# Design review: a nanobody against a Variovorax DUF4124 protein

The target is a DUF4124 domain-containing protein from Variovorax sp., possibly just one domain of it.

Target sequence: MPPPHTSLSGVFAVAGSLLLCGSFAGDAHAQADDKGSAIYTCTDARGRTITADRPIADCADRQQRELGPSGTLRRTVDPEYTPREQAERDARSREAAAHASQASDQRRRDRALLMRYPSATSHDRERAEAMRQIDGMVETARKRIEDLGKERQALSGEMEFYRKDPSKAPGLLRQKLQDNDDSVAVQNRFIAGQEEERQRIAARFADERVRLDALWSSTGAPKAR

Starting nanobody, numbered sequentially: EVQLQASGGGLVQAGGSLRLSCAASGSDLIILSMAWYRQSPGKERELVAKSVGGTTSYADSVKGRFTISNDAAKNTVDLQMNSLKPEDTAVYYCNANAYVLEGIWVVPEDVWGQGTQVTVSS

Structure prediction before any mutation:
């Protein structure tokens, strides 16, 4: 199952420039024949008709006609672009495709916004729910600090026996006091992170609201274009 | 914000008693310890009694005469002062170490109340 790949390769016209061109005054294949070799003809820059049994290099920049031996038109041969002209055409095509893709992406994003938030009330509700989730995480962290405070009270009570010479306190007791301080700091850093997240969420909902107000005011009509 | 409200001071004769009371107020606080300090004129502030985690401690000069008691549910601490002496004359200060809520942060704070004058006459 090969994935589809779009490669950045220029579209090349048939590179038939190896074929020699020459002015032949109707010499090679004047005889009409339905199944014979093809005859190529074009009008040069000076208005003269050139005929050959191969694609005419002097007319590579203009349309040529491929004829059967009887003079019947088989097909037209399109101009070959110079490498610079082909590169310019390829660049314009890529730019046009990029612009179309961006427009399609914006329409898709707008539809997704409207599907997720069909009204201002629904958008307000989702914002409030996101804020409530942050409030819950902050409250949980504050309850943890309250528990750490109760633990701190007990440890500090044990330390009180060593008030006159704290260096005599058991190493384990001093370690538990340090661990308690560290745990409180962790909880406060978590709370700060949640408040940063609150600010980020508020900004996102505010930005969305600007776009949603425009989309809702159009009453479901397609964007003007 | 946290506030400590101290009360109960006054003038008493030697051998008498006074009861000081201190209440901590403020929302969302956790009291870690409460203490009484005193400061006589020309002297440094000294610890009188401390209550932390169910442990009480006293300055040597007041042992047996003063009793600290607290009510953790009400965030109050009392100092019962018996057998008062003229050298107990001082401004008495309530102190608390607490976690307090400042905006979103829970921060440690060393909070002091207003002093209350205790004067023991001979």

Every structure and outcome here is a computer prediction, with nothing measured in a lab.

## 1. V52->I and V106->P

In the binder, CDR2's V52 rests against target S156, G157 and E160, while CDR3's V106 touches target I145 and hydrogen-bonds to N188 through its backbone. The mutant ranks far lower, so the starting design remains the parent. No reliable binding mode emerges. Isoleucine may crowd the target helix, and proline lacks a backbone NH to donate.

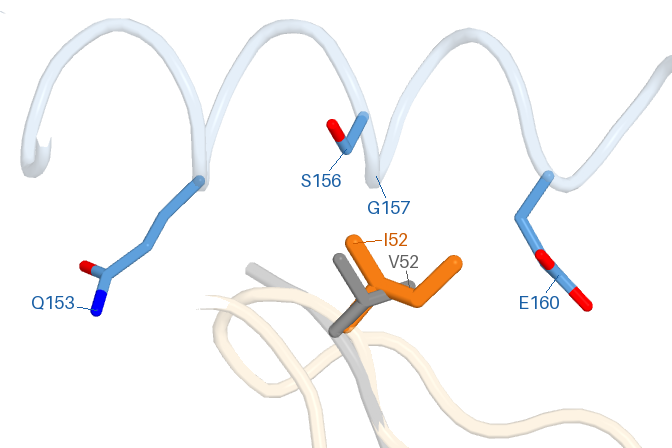
V52->I overlaid on the parent's pose near target Q153, S156, G157 and E160, with the old side chain gray, the new one orange and target residues blue. Throughout, dashed lines are the polar contacts of just the one model drawn; only those that persist from model to model count as bonds in the text.

## 2. I31->K and L32->V

Both edits fall in CDR1, where I31 makes a backbone hydrogen bond to target Q153 and L32 lies against target G149 and R152. The predicted loss is large, and the parent stays. The model cannot place this mutant confidently. Valine may be too short to fill the space beside G149, though lysine could also be responsible.

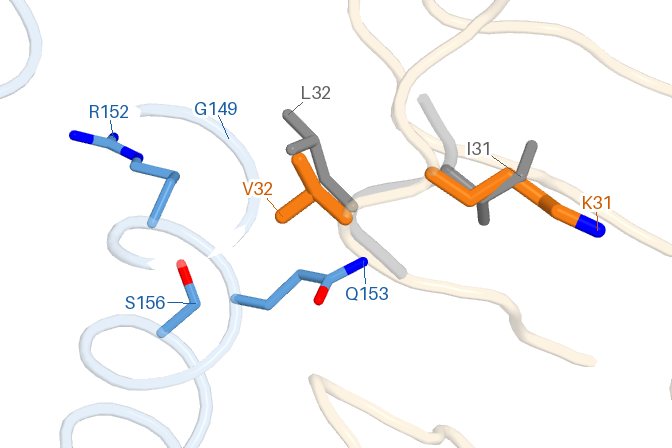
L32->V and I31->K overlaid on the parent's pose, with target G149, R152, Q153 and S156.

## 3. L32->V and K50->R

The edit at L32, beside target G149 and R152, now accompanies one at CDR2's K50, which forms a salt bridge with target E160. This pair ranks far below the parent and is dropped. Its placement is uncertain. Arginine preserves the charge, so the shape of one or both side chains is the likelier problem.

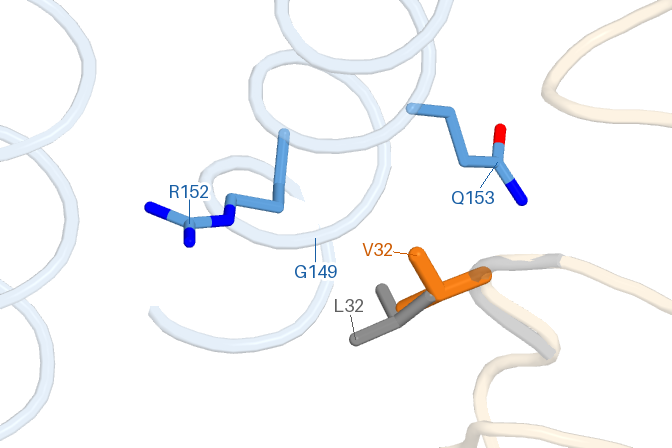
L32->V overlaid on the parent's pose, with target G149, R152 and Q153.

## 4. L101->F and G103->R

In CDR3, L101 only grazes target R142, and G103 has no consistent partner. The result is a predicted loss, leaving the parent in place. F101 now covers target R142, I145 and E146, and R103 brushes V138 and I191. However, binder K50 loses its packing against target E160, as does W105 against N188. The added bulk may shift the binder, trading established contacts for new ones.

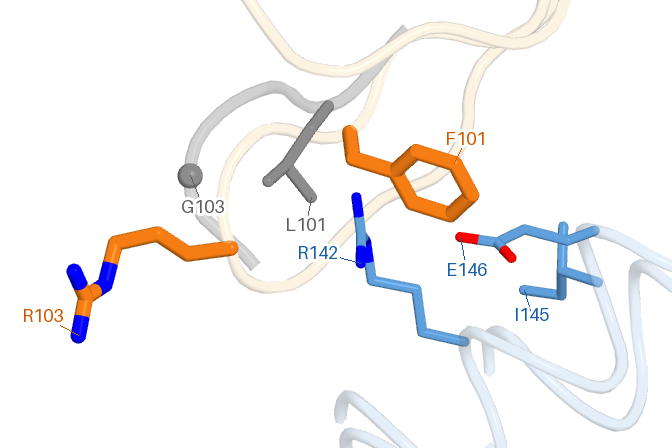
L101->F and G103->R, with target R142, I145 and E146.

## 5. I31->L, S57->T and Y58->S

I31 bonds to target Q153 through its backbone. In CDR2, S57 touches and hydrogen-bonds to target E160, and Y58 skims R163. A large predicted loss follows, and none of the edits is kept. There is no dependable complex to inspect, and the parent's contacts do not reveal which edit matters.

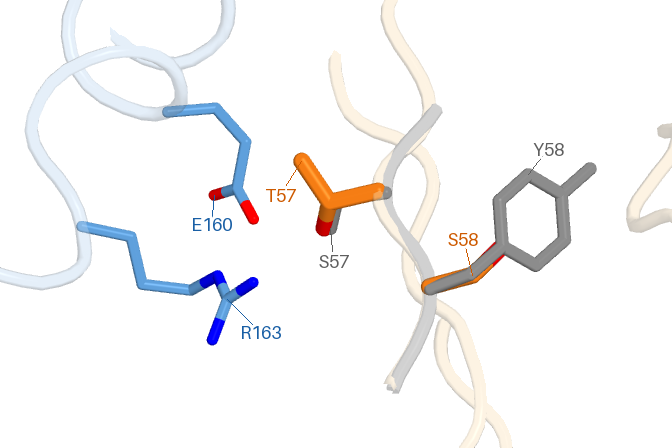
S57->T and Y58->S overlaid on the parent's pose, with target E160 and R163.

## 6. I31->T, L32->Y and Y99->G

Binder I31 and L32 meet the target at G149, R152 and Q153, and CDR3's Y99 lies over target I145 and G149. The parent stands, as the mutant ranks far lower. Its docking is unresolved. Glycine strips away an aromatic surface, while tyrosine at 32 may not fit leucine's space.

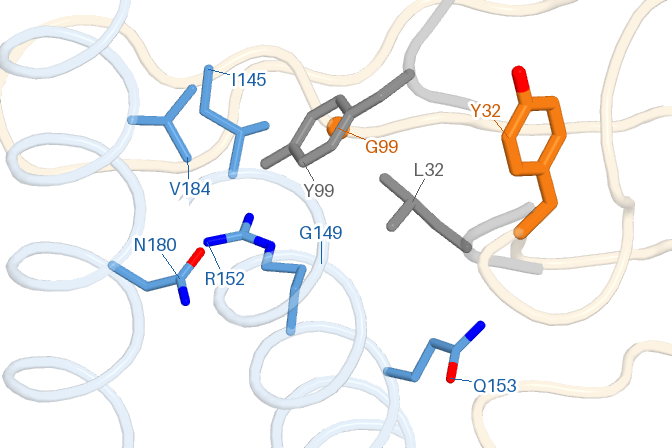
Y99->G and L32->Y overlaid on the parent's pose, with target I145, G149, R152, Q153, N180 and V184.

## 7. I30->Y, I31->Q and G53->S

CDR1's I30 leans on target E146. I31 bonds through its backbone to target Q153, which CDR2's G53 lightly touches. Ranking far lower, this mutant is set aside. No trustworthy arrangement is found, perhaps because larger side chains at 30 and 53 hold the loops off the helix.

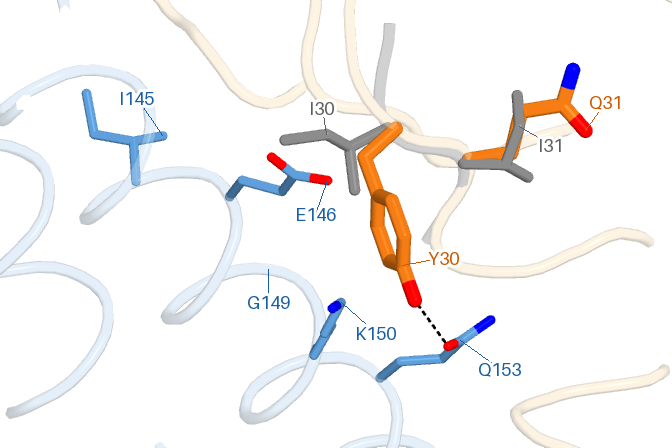
I30->Y and I31->Q, with target I145, E146, G149, K150 and Q153.

## 8. K50->A, Y99->F and I104->T

Binder K50 pairs with target E160, Y99 covers I145 and G149, and CDR3's I104 sits against A192 and E195. Together the edits bring a large predicted loss and are discarded. The model settles on no convincing complex. Each edit trims a contacting side chain, so reduced packing is a plausible cause.

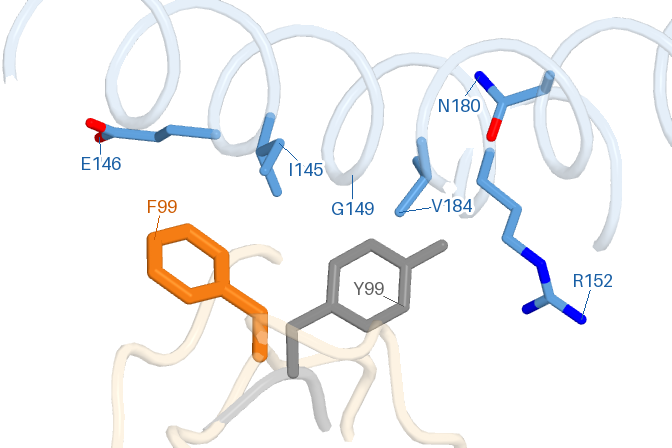
Y99->F, with target I145, E146, G149, R152, N180 and V184.

## 9. I31->T, V52->N and L101->E

Binder I31 bonds to target Q153, V52 contacts S156, G157 and E160, and L101 grazes R142. Again the mutant ranks far lower and the parent is retained. The binding mode is unclear. Asparagine may be too large beside G157, and any attraction between E101 and target R142 is evidently insufficient.

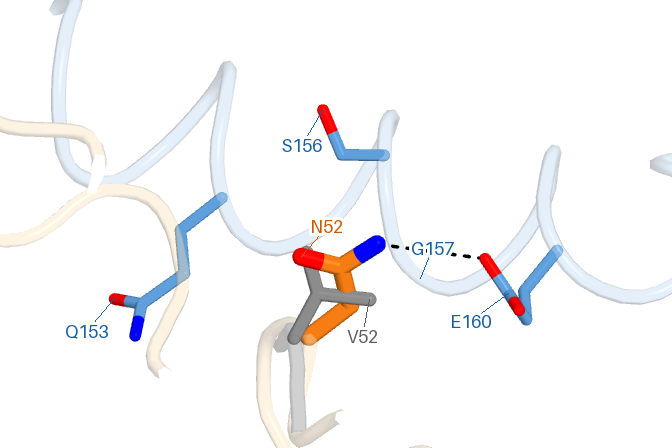
V52->N, with target Q153, S156, G157 and E160.

## 10. I30->V and P108->K

I30 rests on target E146, while CDR3's P108 makes no lasting contact. This is a predicted gain, and the mutant becomes the parent. V30 touches both target E146 and G149. K108 forms a salt bridge with target D181, despite the like-charged R152 nearby, and binder T55 picks up target F161. A closer CDR1 fit or the new charge pair could explain the gain, but neither edit is tested alone.

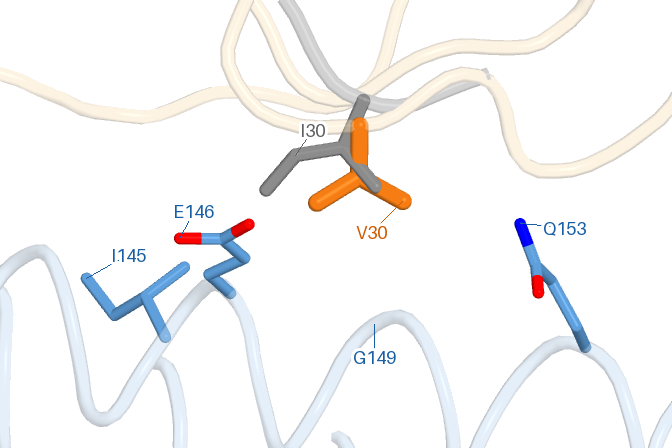
I30->V, with target I145, E146, G149 and Q153.

## 11. S57->Y and Y99->W

Binder S57 hydrogen-bonds to target E160. In this parent, Y99 contacts target I145, G149 and V184 and hydrogen-bonds to N180. The mutant ranks lower and is not kept. Y57 moves to target R163, W99 lies against L148, G149, R152 and V184, and both hydrogen bonds disappear. Binder L32 also leaves target G149, and D60 loses its salt bridge with target K164, although a repulsion there from binder K63 goes too. The larger rings probably displace the binder.

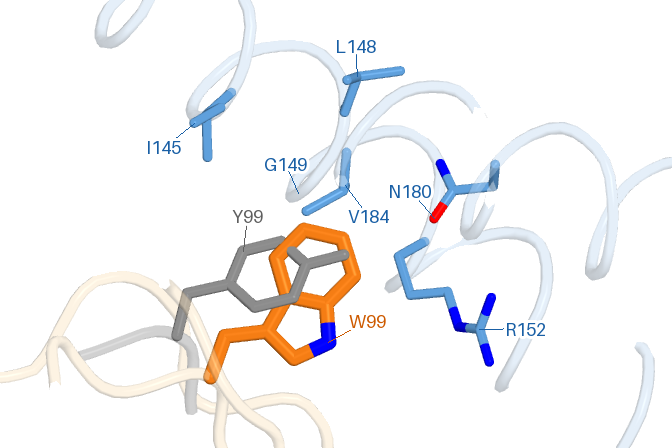
Y99->W, with target I145, L148, G149, R152, N180 and V184.

## 12. L32->Y and Y58->S

Binder L32 sits against target G149 and R152, and Y58 just reaches R163. The predicted loss is large, so the parent is unchanged. No credible docking results. Mutants with either smaller or larger residues at 32 rank far lower, suggesting a space suited to leucine, although other edits always accompany them.

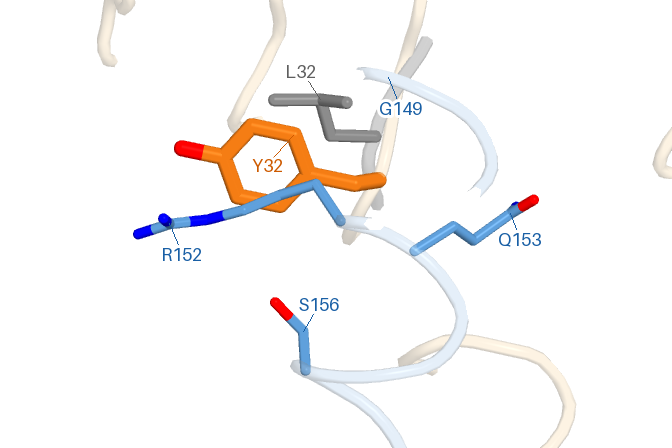
L32->Y, with target G149, R152, Q153 and S156.

## 13. K50->I, V52->S and S57->K

All three CDR2 residues touch target E160: K50 through a salt bridge, S57 through a hydrogen bond, and V52 through packing that extends to S156 and G157. The mutant ranks higher and takes over as parent.

I50 lies against target G157 and E160, S52 touches Q153 and hydrogen-bonds to its backbone, and K57 rests on F161. Framework Y37 now contacts and hydrogen-bonds to target E160, and binder L29 reaches E146, while T55 lets go of G157 and E160. The binder appears to reseat, with small serine allowing a close approach and Y37 compensating for the lost salt bridge. The credit belongs to the set.

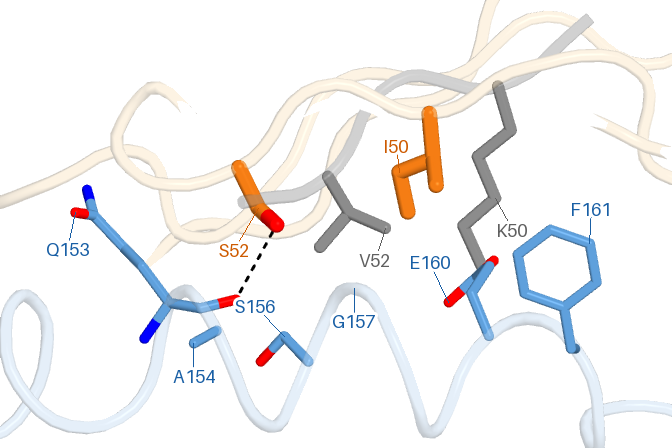
V52->S and K50->I, with target Q153, A154, S156, G157, E160 and F161.

## 14. V30->D, W105->H and K108->E

Binder V30 touches target E146 and G149, and CDR3's W105 covers N188 and A192. K108 by now only skims target R152. The edits give a large predicted loss and are dropped. The complex is poorly defined. D30 would put a negative charge beside target E146, and histidine offers less packing surface than tryptophan.

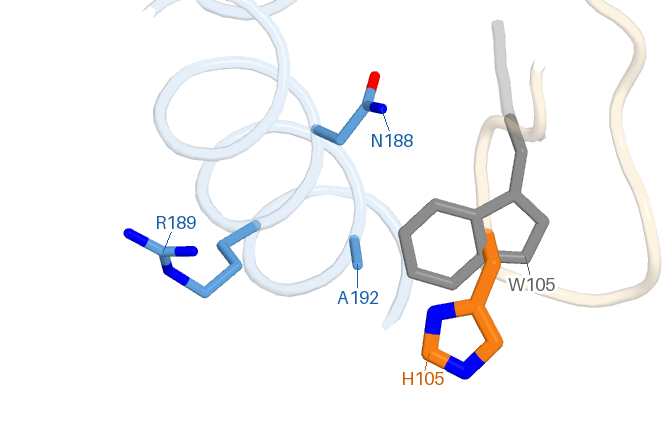
W105->H, with target N188, R189 and A192.

## 15. V30->I, I50->K and L101->I

Two edits restore starting residues, at V30 (against target E146 and G149) and I50 (against G157 and E160). The third alters L101, which now rests on target R142. The mutant ranks far lower, and the parent holds. The model finds no secure placement. K50 may suit the original CDR2 but not one carrying S52 and K57, though the other edits could equally be responsible.

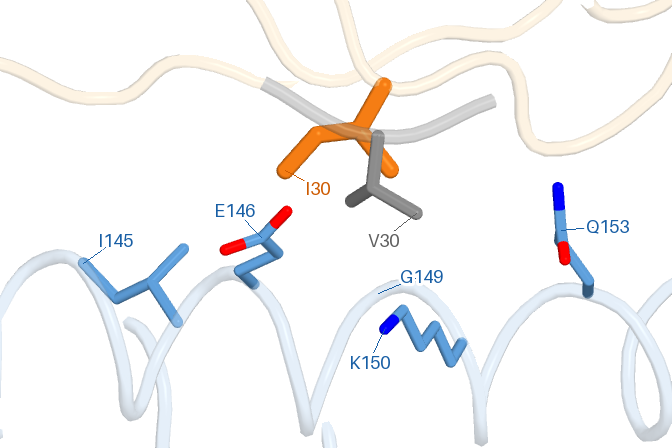
V30->I, with target I145, E146, G149, K150 and Q153.

## The resulting design

Mutant 13 is the best overall, carrying I30->V, K50->I, V52->S, S57->K and P108->K. It ranks far higher than the start, with a moderately confident predicted interface.

Final sequence: EVQLQASGGGLVQAGGSLRLSCAASGSDLVILSMAWYRQSPGKERELVAISSGGTTKYADSVKGRFTISNDAAKNTVDLQMNSLKPEDTAVYYCNANAYVLEGIWVVKEDVWGQGTQVTVSS

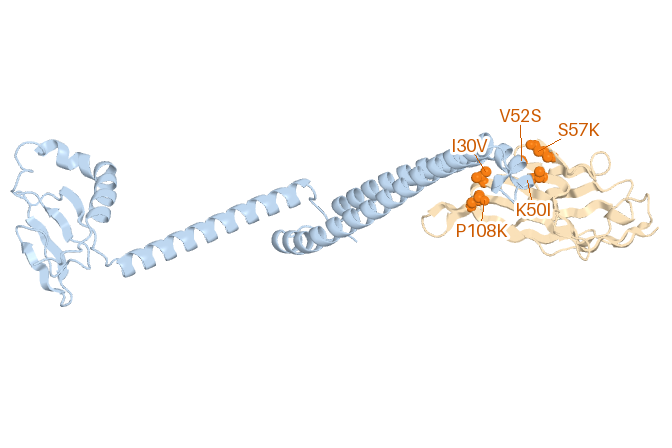
The whole final complex, with the target pale blue, the binder pale orange and side chains that differ from the start as orange spheres.

## What this target wants

The predictions favor nonpolar side chains fitted closely to the target helix around I145, E146 and G149: binder L29, compact V30 and L32, with I31 bonding to target Q153 through its backbone. Y99 supplies a ring for target I145 and V184 and a hydroxyl for N180. Binder L101, I104, W105 and V106 extend the packing to target R142, N188, A192 and E195, helped by backbone hydrogen bonds.

From target Q153 to F161, the favored combination is nonpolar I50, small polar S52 and long K57, supported by framework L47. Polar partners complete the site: binder Y37 for target E160 and R163, N95 and D110 for R163, and E44 for K164.

The predictions argue against replacing I31, L32 or Y99, a large or acidic residue at 30, isoleucine or asparagine at 52, shrinking I104 or W105, and proline at 106. Extra bulk can add local contacts while costing others. Since every mutant combines edits, these preferences are firmer for the combinations than for any single position.